The target is an Hpt domain-containing protein from Enterobacterales.

Target sequence: TQRLYTESSAGDFAALAQTAHRLKGVFAMLNLVPGKQLCETLEHLIREKDATAIEKYISDIDVYVKSLL

Starting binder sequence: DKKISKKIKKLLRRAKETIKENFKGVGISDRMIDKLVDILEKVIEDKDPETAEEAEDAFEEEVEEEIDDDNDALEKLIDFFKGLIILIFLVLKS

In silico complex, binder last:
């Protein structure tokens, strides 16, 4: 699995938040609105420490990224 | 080489075009953007990093060696490329 999943599984929420923030910036620059919105929601869920929702949104981000290619 | 697939090259071309549009007039030339993309491709192909963190470190090191410019716009662009590396490794490792 990718970096988001690894960080989430390790419970490293500080690293996870940083990764989500960086991906949000990339999606925003590329004008990829669905990806930006997913990352924004993930950032919020990390601050709320909603572990179940975090895993869902990591999966949604992975699905979205694969659809781009 | 699987790390520079047609899919990744397409992503990099899209990113290059978008970056040129977004960094217009801020002291970053199109040539500088082309060079940064070339550096990223070189890092992925030649150094074959296993993780995004390794790729980010290698990219920064190579940029410092090849580009001797110290301005705010370039620093922000380098940060963008680090995020782009994260995106690339989601594709490569998913």
């Amino acid at each position: 699995t990718q970096r988001l999943y690894t960080e989430s599984s390790a419970g490293d929420f500080a690293a996870l938040a940083q990764t989500a923030h960086r991906l949000k910036g990339v999606f925003a620059m590329l004008n990829l609105v669905p990806g930006k919105q997913l990352c924004e929601t993930l950032e919020h869920l990390i601050r709320e420490k909603d572990a179940t929702a975090i895993e869902k949104y990591i999966s949604d981000i992975d699905v979205y990224v694969k659809s781009l290619l | 080489d699987k790390k520079i697939s047609k899919k990744i090259k397409k992503l990099l071309r899209r990113a290059k075009e978008t970056i040129k549009e977004n960094f217009k007039g801020v002291g970053i030339s199109d040539r500088m953007i082309d060079k940064l993309v070339d550096i990223l491709e070189k890092v992925i192909e030649d150094k074959d990093p296993e993780t995004a963190e390794e790729a980010e470190d290698a990219f920064e090191e190579e940029v410092e060696e090849e580009i001797d410019d110290d301005n705010d716009a370039l620093e922000k662009l380098i940060d963008f490329f680090k995020g782009l590396i994260i995106l690339i490794f989601l594709v490569l490792k998913s």

All structures and outcomes here are computed, not measured, with each effect inferred by comparing predicted interfaces.

## Candidate 1

How is the N22D, L84F, L87N, K93I variant predicted to bind compared with the reference, initially the starting binder?

Result: More weakly, and it cannot be placed reliably. In the reference, N22 on helix 1 rests against target M29. On helix 4, L87 covers target F27 and V65, while L84 and K93 only graze the target. Polar asparagine may suit L87's hydrophobic patch poorly.

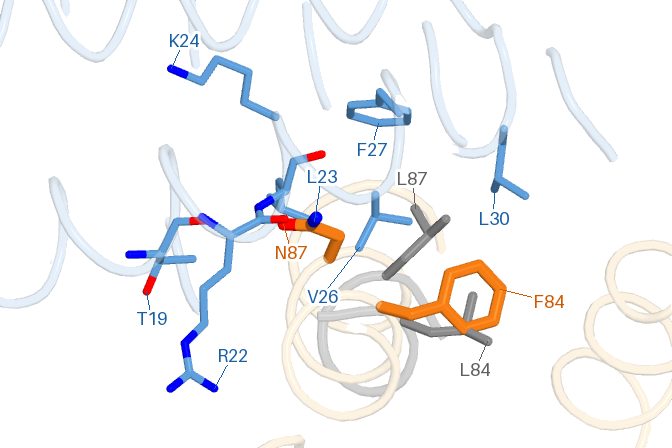
L87N and L84F, laid onto the reference pose near target L23, V26 and F27, with old side chains gray, new ones orange and target residues blue. Throughout, dashed lines are the polar contacts of just the one model drawn; the text follows the consensus of the predictions, so the two can differ.

## Candidate 2

Is the A15I variant predicted to bind worse than the reference?

Result: No, better. On helix 1, alanine hardly reaches target L30, whereas isoleucine packs against it, probably filling a hydrophobic gap. Binder L11 and L90 also gain contacts with target L69 and L4, respectively, and R14 hydrogen-bonds to the backbone of target L68. This becomes the reference.

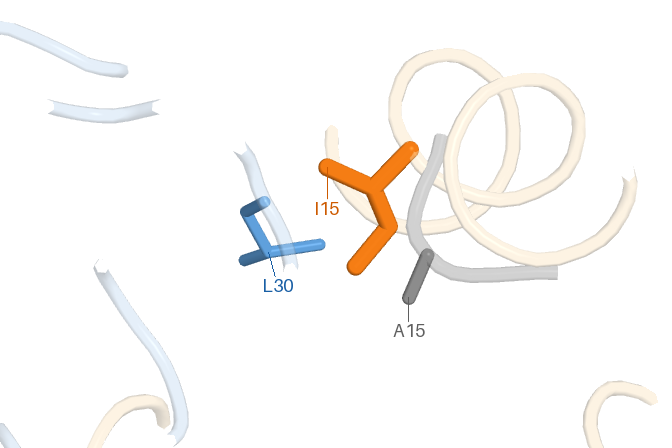
A15I beside target L30.

## Candidate 3

Is the combination L11F, N22Q, L90I, V91K a predicted upgrade?

Result: Yes, an upgrade. On helix 1, F11 keeps the contact with target L69, and Q22 keeps both the packing and the backbone hydrogen bond at target M29. On helix 4, I90 trades target L4 and L23 for D62 while retaining Q2 and V65. K91 leaves target V65 and K66 but stays on L69, which binder L87 now reaches too. Binder R14 loses its hydrogen bond. These mixed changes do not clearly explain the gain, but all four replacements carry forward.

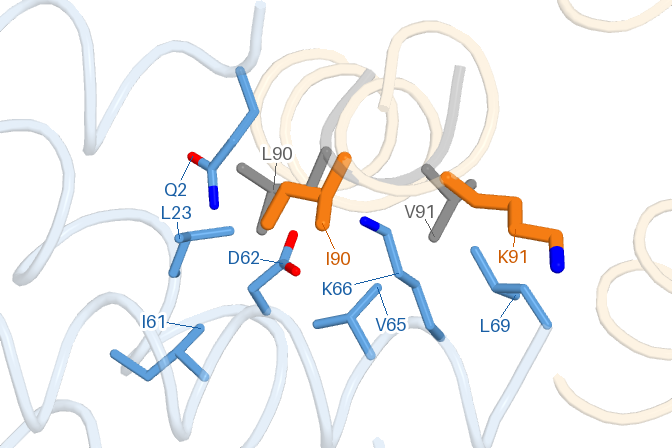
L90I and V91K near target Q2, D62, V65 and L69.

## Candidate 4

Could you tell me whether the I8R, K82E, I86F, S94P variant is expected to lose or gain affinity?

Result: It is expected to lose affinity. On helix 4, E82 removes a positive charge near target R22, and F86 adds target T19 to isoleucine's contacts. However, P94 at the chain's end loses serine's hydrogen bond to target K66, and R8 on helix 1 finds no steady partner. The pose shifts, separating binder E56 from target R3 and binder F80 from target V26, which may outweigh the new contacts.

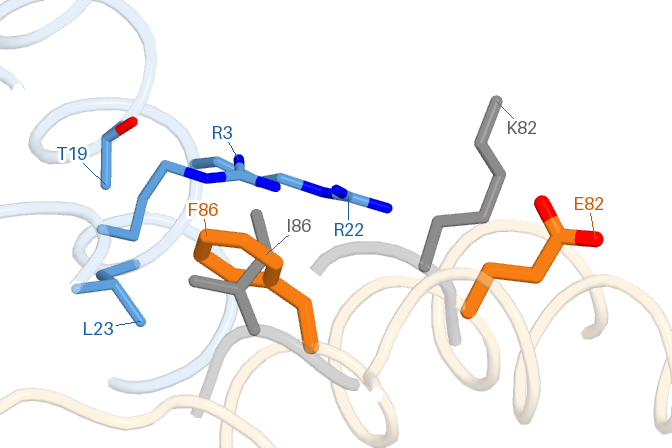
I86F and K82E near target R3, T19, R22 and L23.

## Candidate 5

Weaker or stronger in prediction: the binder with R14K?

Result: Neither. Neither side chain at this helix 1 position holds a steady target contact here, and the charge is conserved, so the interface probably changes little. The reference stays.

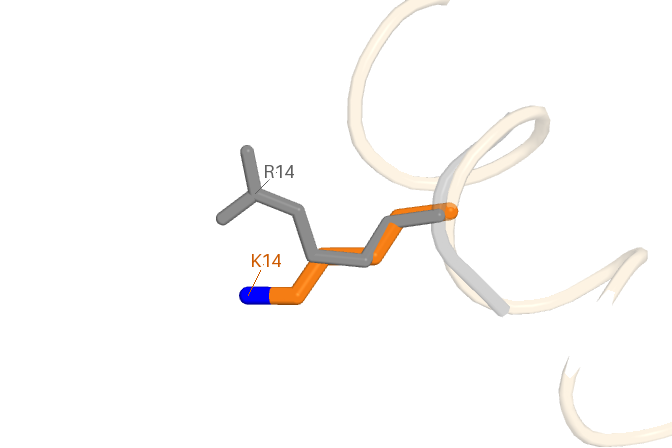
R14K, with no target residue close enough to be drawn.

## Candidate 6

How does predicted binding with I8V, E53Q, E75K and L87V compare with the reference?

Result: It is about the same. Q53 on helix 3 gains a hydrogen bond to target R3, while the shorter V87 on helix 4 keeps target F27 but loses V65 and L69. Binder V8 and K75 make no steady contact. Gains and losses may cancel, and nothing is carried forward.

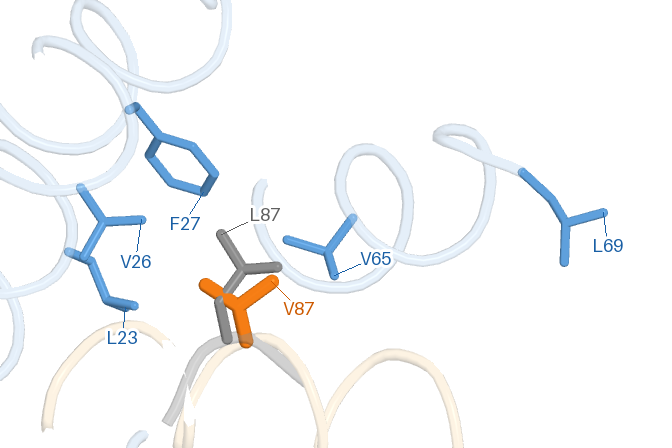
L87V near target F27, V65 and L69.

## Candidate 7

Is the T18M, A52Y, L87W, I90K variant modelled as a worse binder than the reference?

Result: Yes, far worse, with no dependable placement. In the reference, T18 on helix 1 meets target L30, A52 on helix 3 skims target R3, and L87 and I90 share target V65. Bulky tryptophan and charged lysine could both disturb that nonpolar packing.

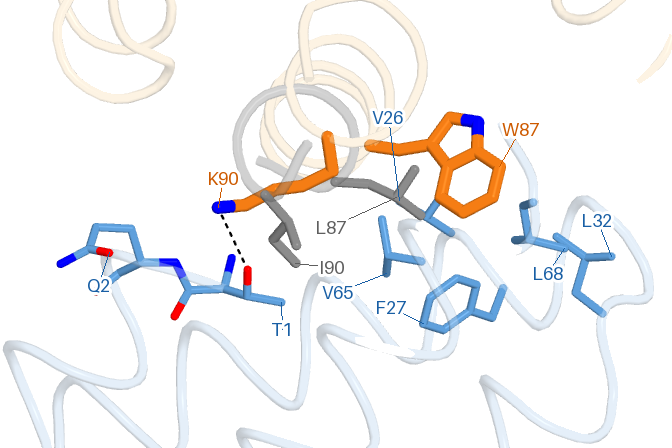
L87W and I90K near target Q2, F27 and V65.

## Candidate 8

Do Q22N, E56N, G83I and I88L add up to a predicted upgrade?

Result: No, a large downgrade, leaving the pose uncertain. Neutral asparagine cannot make the salt bridges from E56 on helix 3 to target R3 and R22. G83 on helix 4 lies near target R22, L23 and V26, where isoleucine may not fit. Q22N restores the starting residue, and binder I88 only brushed target L69.

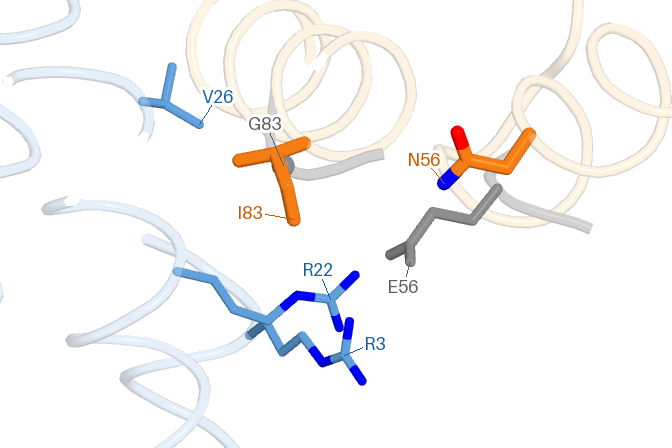
G83I and E56N near target R3, R22 and V26.

## Candidate 9

Please tell me: does F23K lose or gain predicted affinity?

Result: It loses a great deal of predicted affinity. Lysine on helix 1 still touches target M29, but binder Q22 loses its hydrogen bond there, K7 leaves target L69, and I86 leaves target R3. The nonpolar ring may help seat the whole binder in a way a flexible, charged chain cannot.

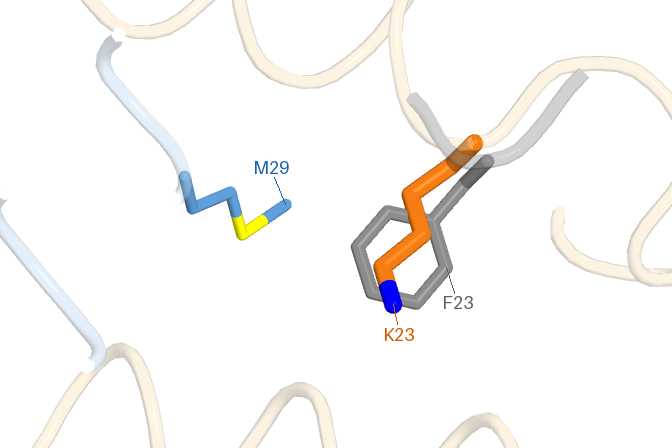
F23K beside target M29.

## Candidate 10

Weaker or stronger, as modelled: the binder with Q22L, F80M, K82Y and I86L?

Result: Much weaker, and no convincing complex emerges. In the reference, F80 on helix 4 spans target V26, M29 and L30, and I86 lies against target R3, R22 and L23. Both replacements stay hydrophobic but change shape, and Q22L removes a hydrogen-bonding amide. These changes may outweigh removing binder K82's charge near target R22.

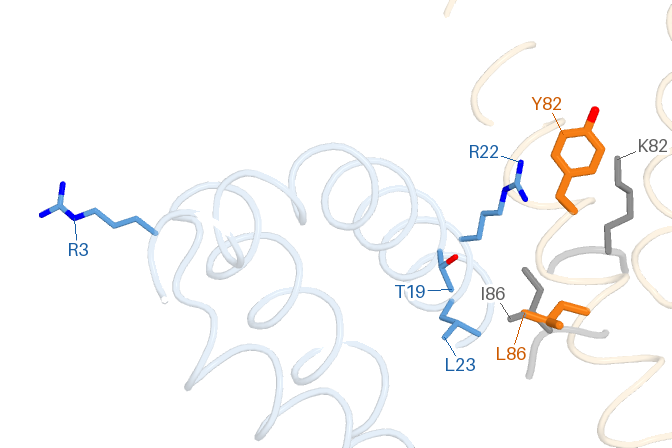
I86L and K82Y near target R3, R22 and L23.

## Candidate 11

How is the R13G, L36Y, E53Q, D79E variant expected to bind relative to the reference?

Result: More tightly. Q53 hydrogen-bonds to target R3, which glutamate scarcely touched. Positions 13 on helix 1 and 36 on helix 2 still make no steady target contact, position 79 on helix 4 still just grazes target R22, and binder S94 loses its bond to target K66. The new bond may help, but it also appeared in candidate 6 without a net gain. All four replacements enter the reference.

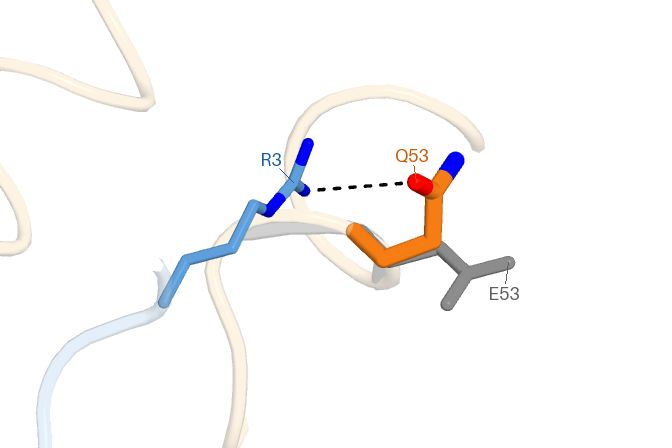
E53Q beside target R3.

## Candidate 12

Is predicted binding worse with I19V, F80M, L84Q and I90L?

Result: Yes, much worse, without a trustworthy pose. Binder I19 and L84 sit at the edge of target L30, which F80 covers. Shrinking the first, making the second polar and removing the ring may loosen that patch. I90L restores the leucine that earlier designs accommodated beside target V65.

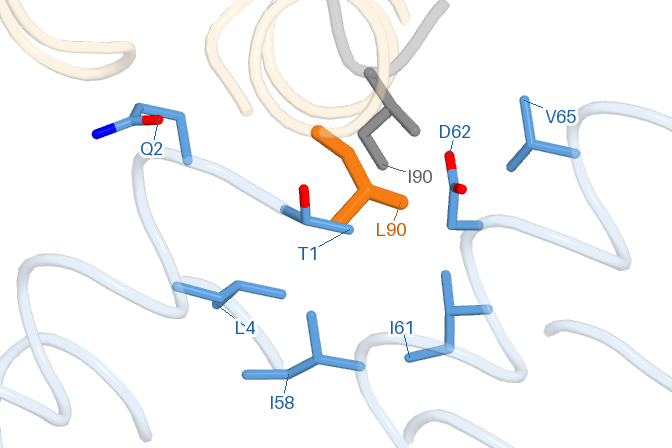
I90L near target Q2, D62 and V65.

## Candidate 13

Is the set F11L, T18A, Q22V, F80I a predicted upgrade?

Result: No, a steep downgrade, and the binder's position is unresolved. Every replacement shrinks a contacting side chain: F11 meets target L69, while T18, Q22 and F80 surround target M29 and L30. Lost packing and the missing amide are plausible causes.

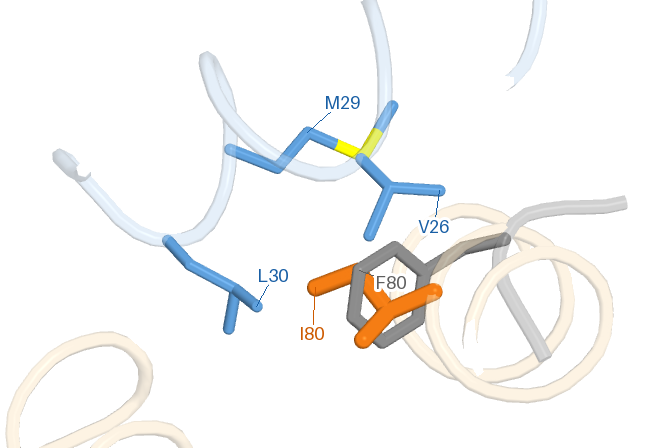
F80I near target V26, M29 and L30.

## Candidate 14

Could you say whether the Q22L, F23P, E56F, I90L variant loses or gains modelled affinity?

Result: Modelled affinity drops sharply, with no reliable pose. Binder Q22 and F23 both held target M29, and proline may also distort helix 1. E56F removes the charge that paired with target R3 and R22. The effect of I90L, beside target V65, cannot be separated out.

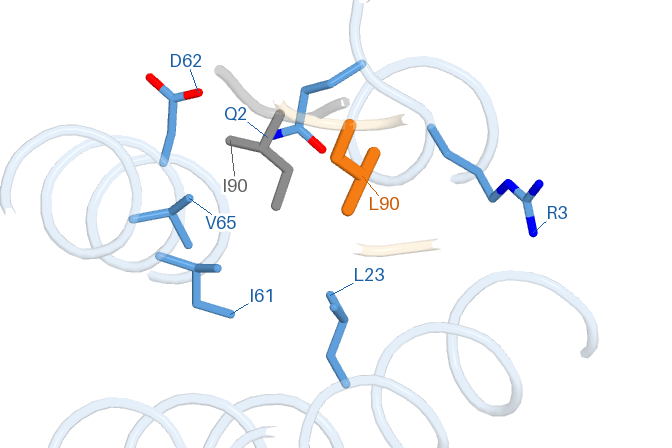
I90L, laid onto the reference pose near target Q2, D62 and V65.

## Candidate 15

Weaker or stronger in prediction: the binder with E56N, F80A, G83Y and K91P?

Result: Far weaker, and it cannot be positioned with confidence. The replacements remove E56's charge and F80's ring, and add bulk where G83 approaches target V26. Proline in place of K91, which rested on target L69, may also disrupt the end of helix 4.

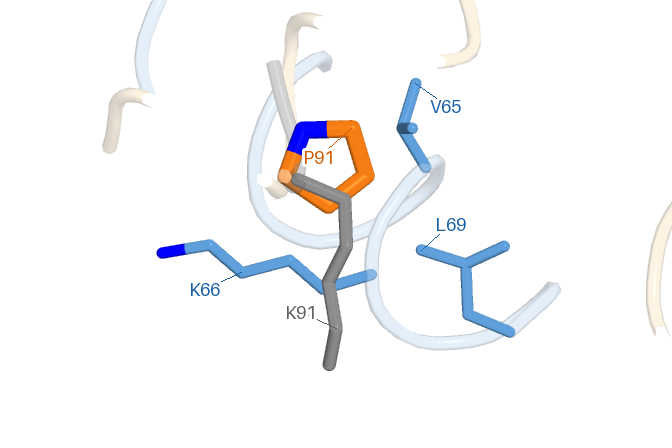
K91P near target V65, K66 and L69.

## Candidate 16

How does the R14D, F80M, L84V, I86V variant compare with the reference in predicted binding?

Result: It is much weaker. R14 bonds to the backbone of target L68 in the current reference, but aspartate does not. M80 only skims target M29 and L30, V86 keeps target L23 but loses R3 and R22, and V84 remains peripheral. Binder Q53 also loses its bond to target R3. Thinner packing along helix 4 probably outweighs new contacts from helix 1.

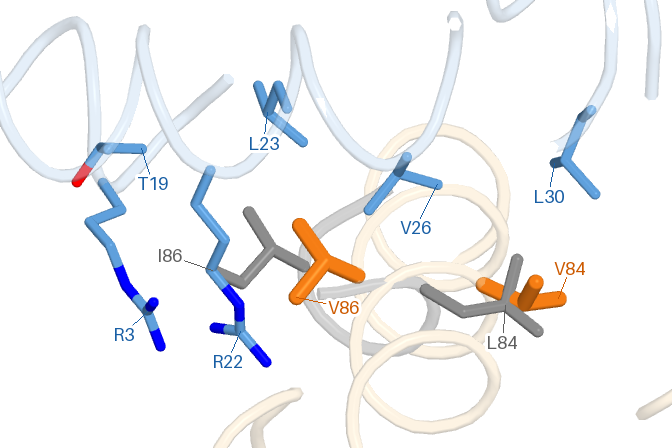
I86V and L84V near target R3, R22, L23, V26 and L30.

## Candidate 17

Is the F11Y, Q22L, F23Y, I86E variant expected to bind worse?

Result: Yes, far worse, with no credible placement. Glutamate might seem to suit target R3 and R22, but I86 also covers nonpolar target L23, where burying a charge could be costly. The tyrosines add hydroxyls to rings that met target L69 and M29, and Q22's amide is gone.

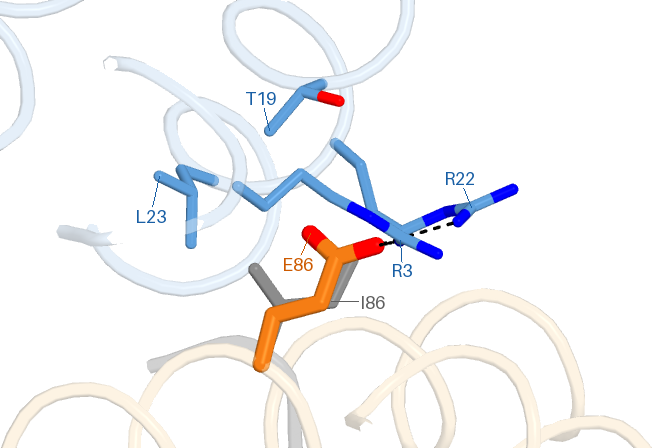
I86E near target R3, R22 and L23.

## Candidate 18

Is the combination K7N, F11W, K82Y, L84M a predicted upgrade?

Result: No, a large downgrade. On helix 1, N7 loses lysine's contact with target L69, while W11 keeps its own. On helix 4, Y82 gains packing against target R22, and M84 stays peripheral. These modest changes do not account for so large a drop.

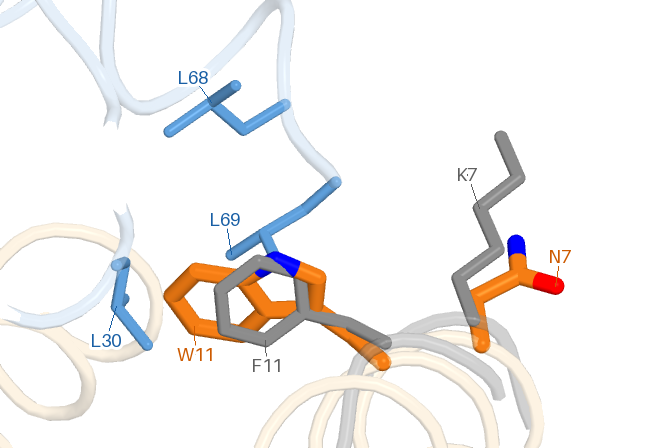
F11W and K7N near target L30, L68 and L69.

## What this target wants

The best design is candidate 11, which has a confidently modelled interface and is predicted to bind far better than the start. It carries L11F, R13G, A15I, N22Q, L36Y, E53Q, D79E, L90I and V91K.

Final binder sequence: DKKISKKIKKFLGRIKETIKEQFKGVGISDRMIDKYVDILEKVIEDKDPETAQEAEDAFEEEVEEEIDDDNDALEKLIEFFKGLIILIFIKLKS

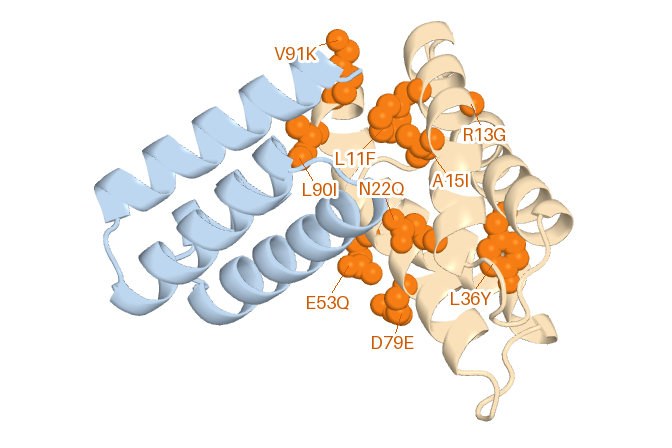
The final complex, with the target pale blue, the binder pale orange and side chains that differ from the start as orange spheres.

The predictions favor close hydrophobic coverage of target V26, M29 and L30, supplied by binder I15, T18, F23 and F80, with an amide at binder position 22 bonding to the backbone of target M29. The clearest evidence is for isoleucine over alanine at 15 and phenylalanine over lysine at 23, since each was tested alone.

Along helix 4, they favor branched aliphatic side chains: I86 against target R3, R22 and L23, L87 against F27 and V65, and I90 against Q2, D62 and V65. Binder K7, F11 and K91 enclose target L69, and R14 bonds to the backbone of target L68. Target R3 and R22 pair with acidic binder E56, with Q53 adding a hydrogen bond to R3.

The predictions argue against removing binder F23's ring, and also against replacing F80 or I86, neutralizing E56, enlarging G83, or putting a hydrophobic residue at 22. Apart from F23K, those warnings come from combined replacements, so each one's individual cost remains uncertain.